Substitutions in a nanobody against catechol 2,3-dioxygenase

The surface that the nanobody covered on its target, catechol 2,3-dioxygenase from Enterobacterales, consisted mainly of two helices, bordered by loops and a strand. It was rich in acidic side chains, with aliphatic residues and a histidine among them. All structures and binding effects described here came from computation, and none was measured.

Target sequence: MAVTHGVQHIGLAVSNLEESAAFFTDLLGWQEVKRREDYPAIFVKDEALTLTLWKTQTEEPVQFNRKNNVGLHHLALRVETKDGLYEILEVLKAHQVEIEFEPTLIREGPSMHMMCYEPSGIRIEFYYPG

Starting nanobody sequence: QVQLQESGGGLVQPGGSLRLSCAASGFTVSSNPMSWVRQAPGEGREWVSSILGKSGFIYYADSVKGRFTIARDNVKNTLYLLMDSLKSDDTAVYYCARFDARAPKISWGQGTQVTVSS

In silico complex, binder last:
Amino acid sequence: MAVTHGVQHIGLAVSNLEESAAFFTDLLGWQEVKRREDYPAIFVKDEALTLTLWKTQTEEPVQFNRKNNVGLHHLALRVETKDGLYEILEVLKAHQVEIEFEPTLIREGPSMHMMCYEPSGIRIEFYYPG
Amino acid sequence: QVQLQESGGGLVQPGGSLRLSCAASGFTVSSNPMSWVRQAPGEGREWVSSILGKSGFIYYADSVKGRFTIARDNVKNTLYLLMDSLKSDDTAVYYCARFDARAPKISWGQGTQVTVSS
Repeated sequence: MAVTHGVQHIGLAVSNLEESAAFFTDLLGWQEVKRREDYPAIFVKDEALTLTLWKTQTEEPVQFNRKNNVGLHHLALRVETKDGLYEILEVLKAHQVEIEFEPTLIREGPSMHMMCYEPSGIRIEFYYPG
Repeated sequence: QVQLQESGGGLVQPGGSLRLSCAASGFTVSSNPMSWVRQAPGEGREWVSSILGKSGFIYYADSVKGRFTIARDNVKNTLYLLMDSLKSDDTAVYYCARFDARAPKISWGQGTQVTVSS
């Protein structure tokens, strides 16, 4: 038995704070649960995960780069239905979200996933387990 | 339950203006992302403009930036598309769409025809 029990929260440094928060709240249906004006920061959650979004402290931040920077490679979010995965794709396209790849099978399936970049450039996966 | 009814389309000369309306029921227009999407004959759907629910962030397709304005009236529960400097390429059926992220589901109106012709 592990001494830890899941993820309490994940902190992300974001360059476009309000836009990144809106990605989760308006497009993914997450709830804003806290706002700090001093950092600034916005905390958002779904039923299982809390993200704490912290504005970068410079106007020219080093961009997210999974190939060059030690840290986050991507964040995978579970989607409960295949139809839901395709509906998310359409909404992300309509809101100028950069899509890396559209829904596809993982190997022979039945799992499917897609990949995009949220407004601050952090890599987000939507994962349908099948 | 959720219903979207577009109106305000018609025939207009190039350079003219129109205002499209989308009357909504079954939800509050400010609570969900809403979009205008158009479809010309024989073509796929093209996203025109969106306004996010809680944040109110607004997006426009490059083809309409500077000419079209999306707006909403929370009292009338209505989404608008104000179209100026219309071109023949803007001729299409215009649909109002609502996204419910928690379903997830996109709900569509019946559409309203816009024709830009000399």

Residues were numbered sequentially along each chain, without an antibody numbering scheme. At the start, the nanobody's CDR2 spanned both helices, from target Glu18 and Asp26 on the first to Ala94 and His95 on the second. CDR1 met Asp26, framework Trp47 rested on Ala94, and CDR3 reached target Leu27 through Gly29 as well as Gly84, Glu87 and Val91.

The first candidate combined P33Q, L52R, G53W and P104Y. Binder Pro33 and Leu52 had rested against target Asp26, Leu52 also met His95, Gly53 grazed Asp26, and Pro104 lay on Gly84 and Glu87. Predicted affinity was lower than for the starting sequence, which remained the parent. No reliable pose emerged. Four larger side chains may have crowded the interface, but their effects could not be separated.

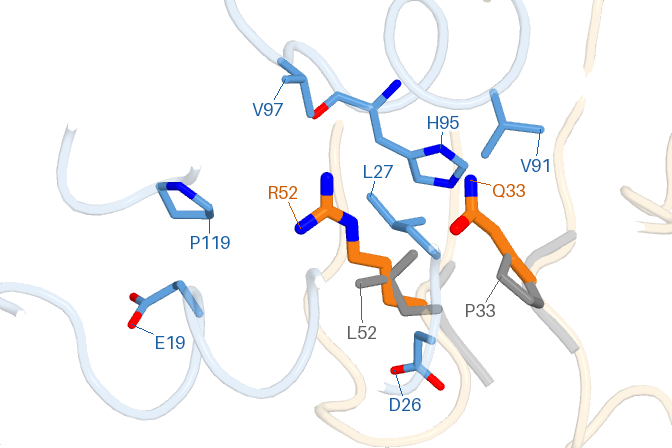
L52R and P33Q are overlaid on the parent pose near target Asp26, Leu27 and His95, with old side chains gray, new ones orange and target residues blue. These views use one predicted model apiece and draw its polar contacts as dashes; only those that persist from model to model count as bonds in the text.

The second candidate carried P33L, S55R and P104A. Binder Ser55 had hydrogen-bonded to target Asp26, while the prolines touched Asp26, Gly84 and Glu87. It was predicted to bind more tightly and became the parent sequence. Arg55 formed salt bridges with target Glu18 and Glu32, hydrogen-bonded to Thr25 and lay over Ala21 and Ala22, though close to the positive Arg35. Leu33 met target His95, which gained a hydrogen bond from binder Ser50, and Ala104 touched Gly84 and Ile88. The charge pairing plausibly helped offset lost hydrogen bonds to Asp26, although no substitution was isolated.

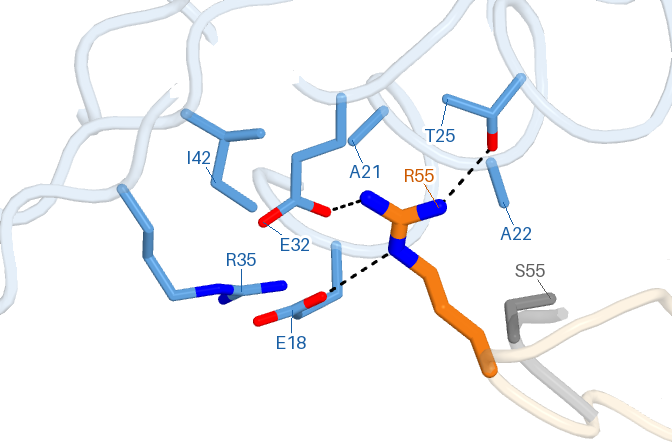
S55R is shown with target Glu18, Thr25, Glu32 and Arg35.

Next came L33N, S50H and L52N. Binder Leu33 and Ser50 had contacted target His95, the serine through a hydrogen bond, and Leu52 had leaned on Asp26. Predicted affinity fell sharply, and the set was dropped. The nanobody could not be placed with confidence. Replacing two leucines with polar amides while enlarging the serine may have spoiled the fit around His95.

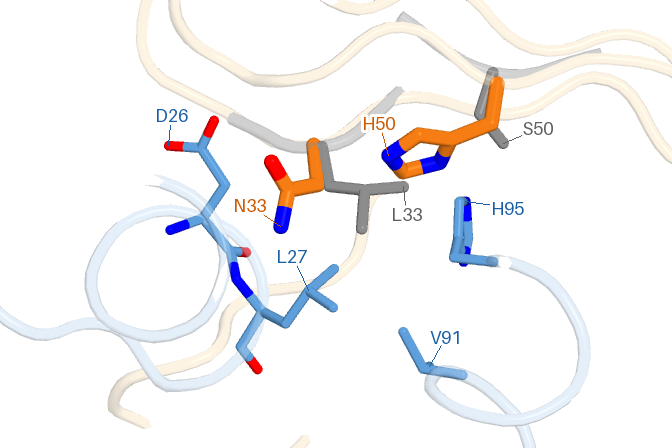
L33N and S50H are overlaid on the parent pose beside target Asp26, Leu27, Val91 and His95.

Y59M replaced a CDR2 tyrosine that lay against target His95 and Gln96. The predicted effect was strongly negative, so the tyrosine stayed. There was no dependable pose to inspect, but a flexible methionine probably could not reproduce the flat surface that an aromatic ring offers a histidine.

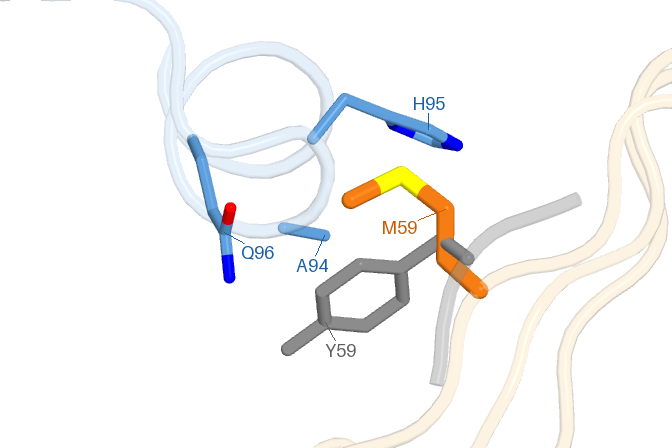
Y59M is shown with target Ala94, His95 and Gln96.

L52A shortened a CDR2 side chain resting on target Asp26. Predicted affinity rose, and the substitution entered the parent sequence. Ala52 still touched Asp26, while binder Ala101 lost its contact with target Leu28. The contacts did not explain the gain, though a methyl group may have been easier than leucine to accommodate beside a carboxylate.

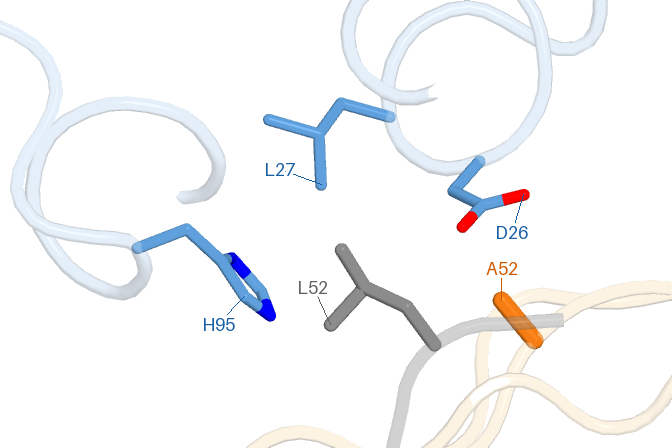
L52A appears beside target Asp26, Leu27 and His95.

In CDR3, R102H, A104K and K105R were tried together. Binder Arg102 by then had no stable partner, Ala104 sat on target Gly84, and Lys105 brushed Glu87. By the model, this candidate was far less likely to bind, and it was set aside. Its pose was uncertain. A long lysine may have fitted poorly where alanine lay close to the helix, but the other substitutions could also have contributed.

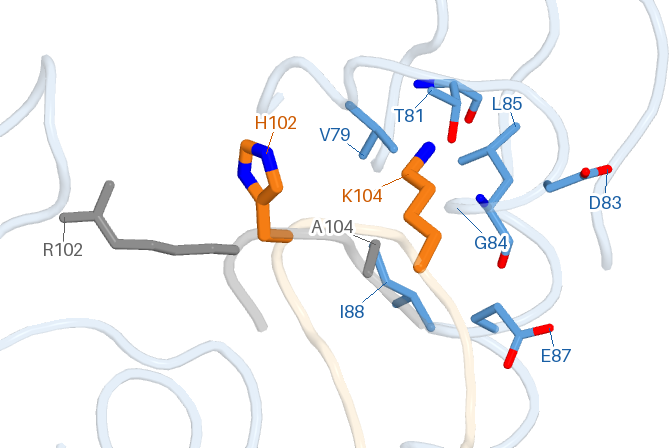
A104K and R102H are overlaid on the parent pose near target Thr81, Asp83, Gly84 and Glu87.

I106F changed a CDR3 residue that lay against target Glu87 and made a backbone hydrogen bond with it. The candidate was predicted to bind much more weakly, and isoleucine was retained. Phe106 touched Glu87 and Val91, but the hydrogen bond was gone. The larger ring may have displaced the backbone, at a cost that the added nonpolar contact did not repay.

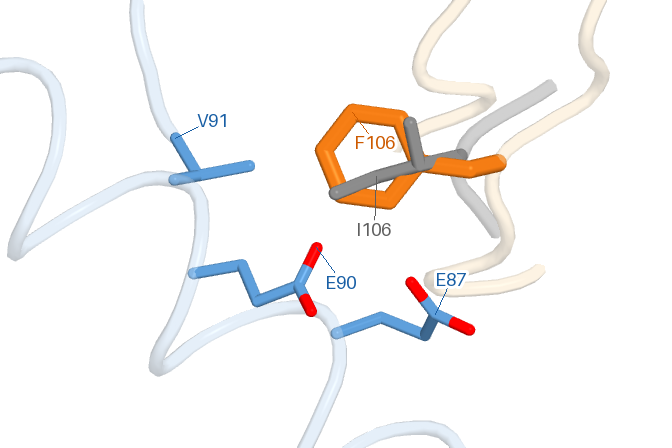
I106F is shown against target Glu87, Glu90 and Val91.

N32S altered a CDR1 residue with no lasting target contact. Predicted affinity was essentially unchanged, and the parent sequence kept Asn32. Serine found no partner either, consistent with a position outside the interface.

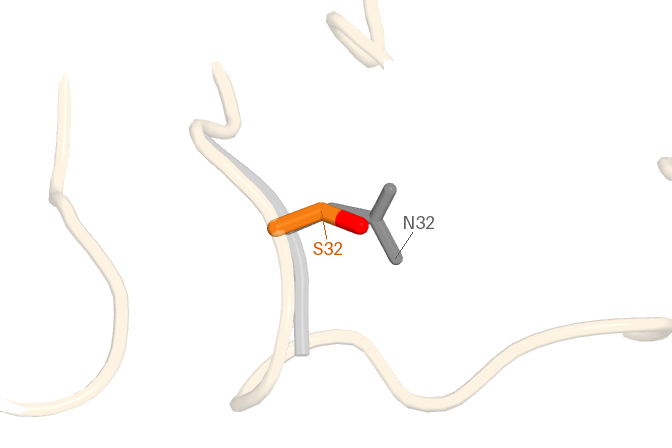
N32S is shown with no target residue close enough to draw.

Another candidate joined A52H, R55N and A104E. Binder Ala52 had touched target Asp26, Arg55 had paired with Glu32 near Arg35, and Ala104 had rested on Gly84. Predicted affinity was much lower, and none of the three was kept. No trustworthy pose was obtained. Possible causes included losing the salt bridge, enlarging two small residues and bringing negative charge to an acidic surface.

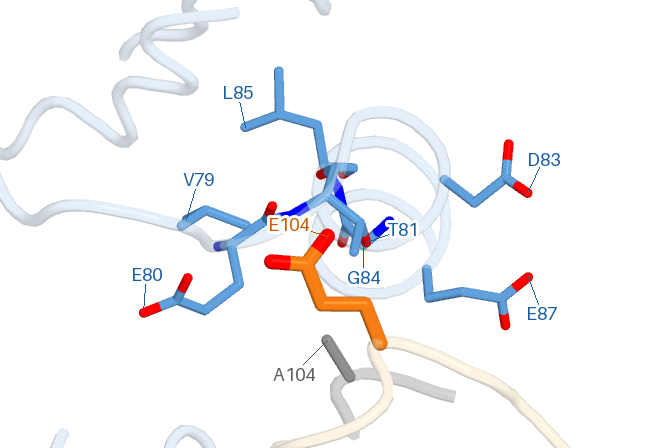
A104E is overlaid on the parent pose among target Glu80, Asp83, Gly84 and Glu87.

K105Y replaced the CDR3 lysine that lightly contacted target Glu87. The predicted effect was large and negative, leaving the parent sequence as it was. Tyr105 also only grazed Glu87. Binder Ala101 regained target Leu28, but Ile106 lost its backbone hydrogen bond to Glu87. That loss echoed I106F and suggested that the bond mattered, though removing a positive charge may also have hurt.

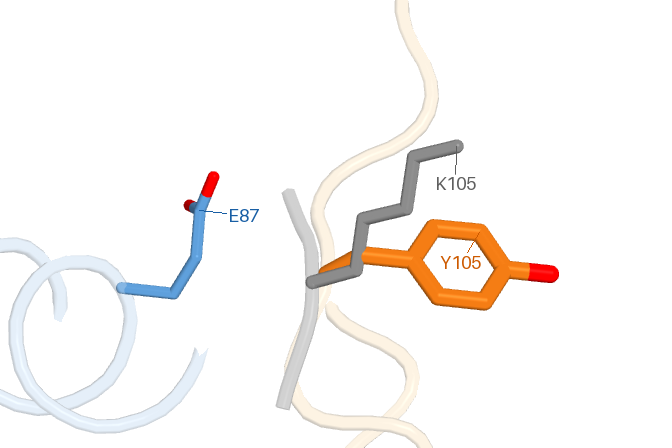
K105Y appears next to target Glu87.

Y59N returned to binder Tyr59, which in this parent hydrogen-bonded to target Asp26 and lay on His95. Predicted affinity fell steeply, and the candidate was discarded. Its binding position could not be established. Since neither nonpolar methionine nor polar asparagine had served here, the site seemed to need the reach and ring of tyrosine, perhaps along with its hydroxyl.

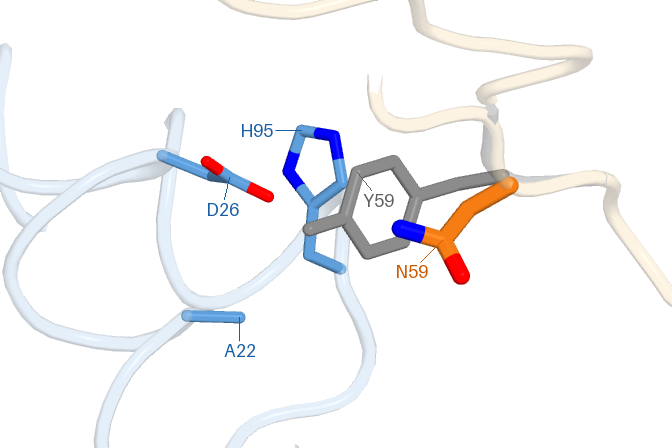
Y59N is overlaid on the parent pose with target Ala22, Asp26 and His95.

F99V exchanged the CDR3 phenylalanine that contacted target Val91. The model made this candidate much less likely to bind, so Phe99 stayed. No convincing complex was predicted. Valine, although also hydrophobic, was probably too short to fill the space occupied by the ring.

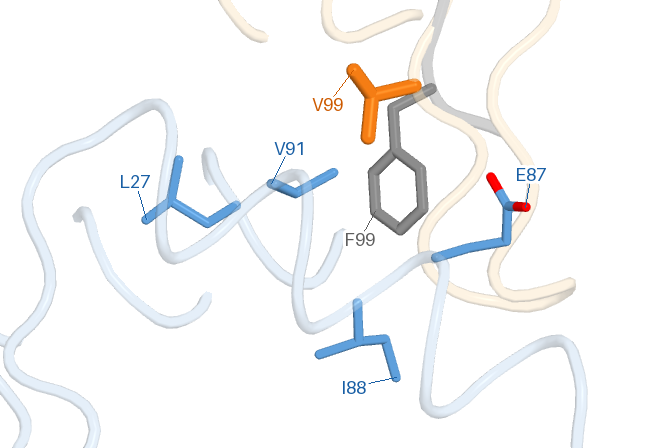
F99V is overlaid on the parent pose near target Leu27, Ile88 and Val91.

R55H, A104N and I106R were then combined. Binder Arg55 had formed the salt bridge to target Glu32, Ala104 had touched Gly84, and Ile106 had held Glu87 through packing and its backbone hydrogen bond. Binding was predicted to be far weaker, and the parent sequence stood. The pose was unresolved. A shorter, mostly neutral histidine would be unlikely to preserve the salt bridge, and the CDR3 changes may have disturbed the fit along the second helix.

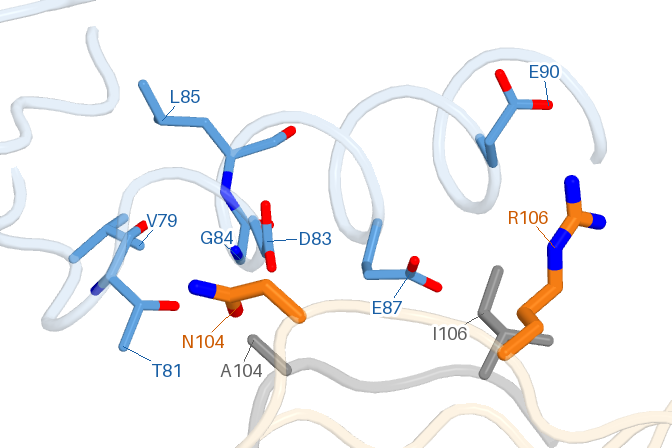
I106R and A104N are overlaid on the parent pose beside target Gly84, Glu87 and Glu90.

F57R replaced a CDR2 phenylalanine that by then rested on target Asp26. Predicted affinity rose sharply, and the candidate became the parent sequence. Arg57 lay against Ala22 and Asp26 without forming a salt bridge. A positive side chain probably suited this acidic helix better than a phenyl ring, while its aliphatic stem still provided packing.

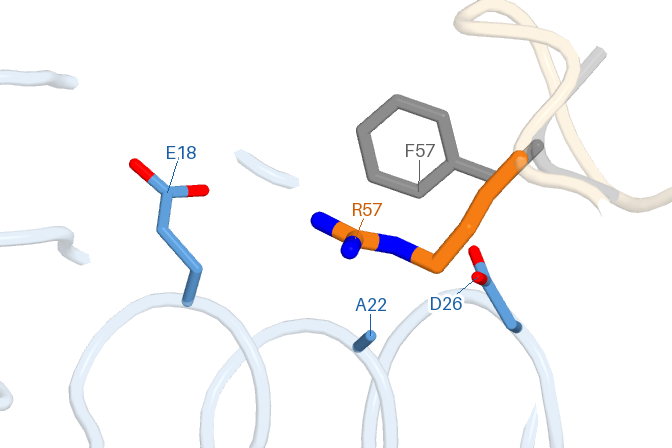
F57R is shown with target Glu18, Ala22 and Asp26.

G53A, I58T, A103R and A104P followed as a group. Of the four binder residues replaced, only Ala104 had a steady contact, with target Gly84. The predicted effect was positive, and all four were carried forward. The restored Pro104 lay on Gly84 and Ile88, Arg103 skimmed Thr81, and Ala53 and Thr58 had no stable partners. Binder Lys105 gained a salt bridge to target Glu87, while packing was lost between Leu33 and His95, Arg57 and Asp26, and Ile106 and Glu87. Proline may have stiffened CDR3 in a shape favoring the new bridge, but its share could not be isolated.

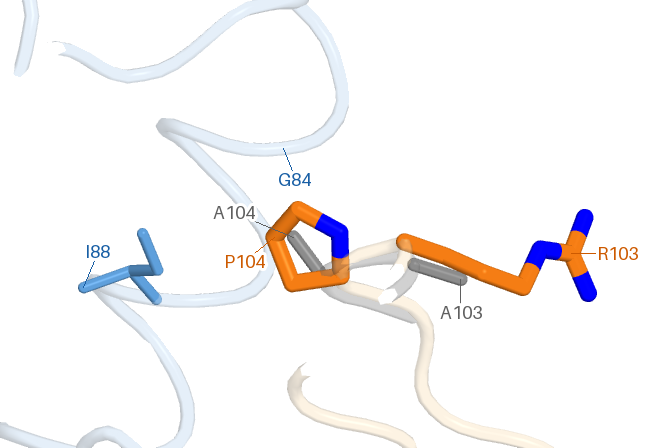
A104P and A103R appear with target Gly84 and Ile88.

A further candidate carried A52L, R55S, T58L and I106L. Binder Ala52 had touched target Asp26, Arg55 had paired with Glu32, Thr58 had no steady partner, and Ile106 had met Glu90 and Val91 while hydrogen-bonding to Glu87. Predicted affinity was far lower, and the set was not adopted. Leu52 still touched Asp26, Ser55 hydrogen-bonded to it, and Leu106 preserved the backbone bond. The Glu32 bridge disappeared, as did the Arg57 contact with target Ala22 and the Tyr59 bond to Asp26. These CDR2 losses may have outweighed the gains, which included a salt bridge from binder Arg45 to target Glu90.

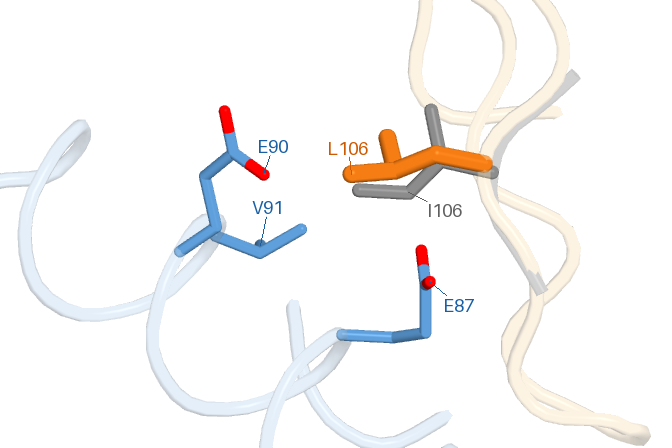
I106L is shown against target Glu87, Glu90 and Val91.

The best design overall carried P33L, L52A, G53A, S55R, F57R, I58T and A103R. It was predicted to bind much more tightly than the starting nanobody, with a confidently modelled interface.

Final sequence: QVQLQESGGGLVQPGGSLRLSCAASGFTVSSNLMSWVRQAPGEGREWVSSIAAKRGRTYYADSVKGRFTIARDNVKNTLYLLMDSLKSDDTAVYYCARFDARRPKISWGQGTQVTVSS

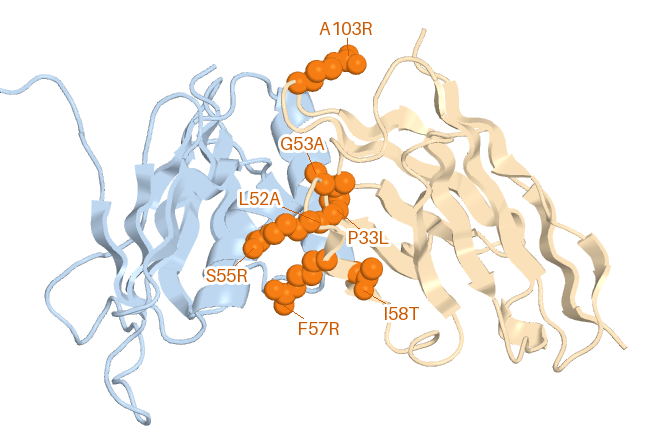
The whole final complex is shown with the target pale blue, the binder pale orange and side chains that differ from the start as orange spheres.

The predictions favored a binder that brought positive charge to this acidic surface while keeping key aromatic contacts. Single substitutions gave the clearest evidence, supporting arginine at binder position 57 over target Ala22, a small residue at 52 beside Asp26, tyrosine at 59 between Asp26 and His95, and phenylalanine at 99 on Val91. They also supported lysine at 105 and isoleucine at 106, which held target Glu87 by a salt bridge and a backbone hydrogen bond. Grouped substitutions gave less certain support for arginine at 55 near target Glu32, leucine at 33 on Leu27, and a compact proline or alanine at 104 against Gly84. The predictions argued against removing the rings at 59 and 99, placing aromatic residues at 105 or 106, and combinations that gave up Arg55 or put larger side chains at 52 or 104.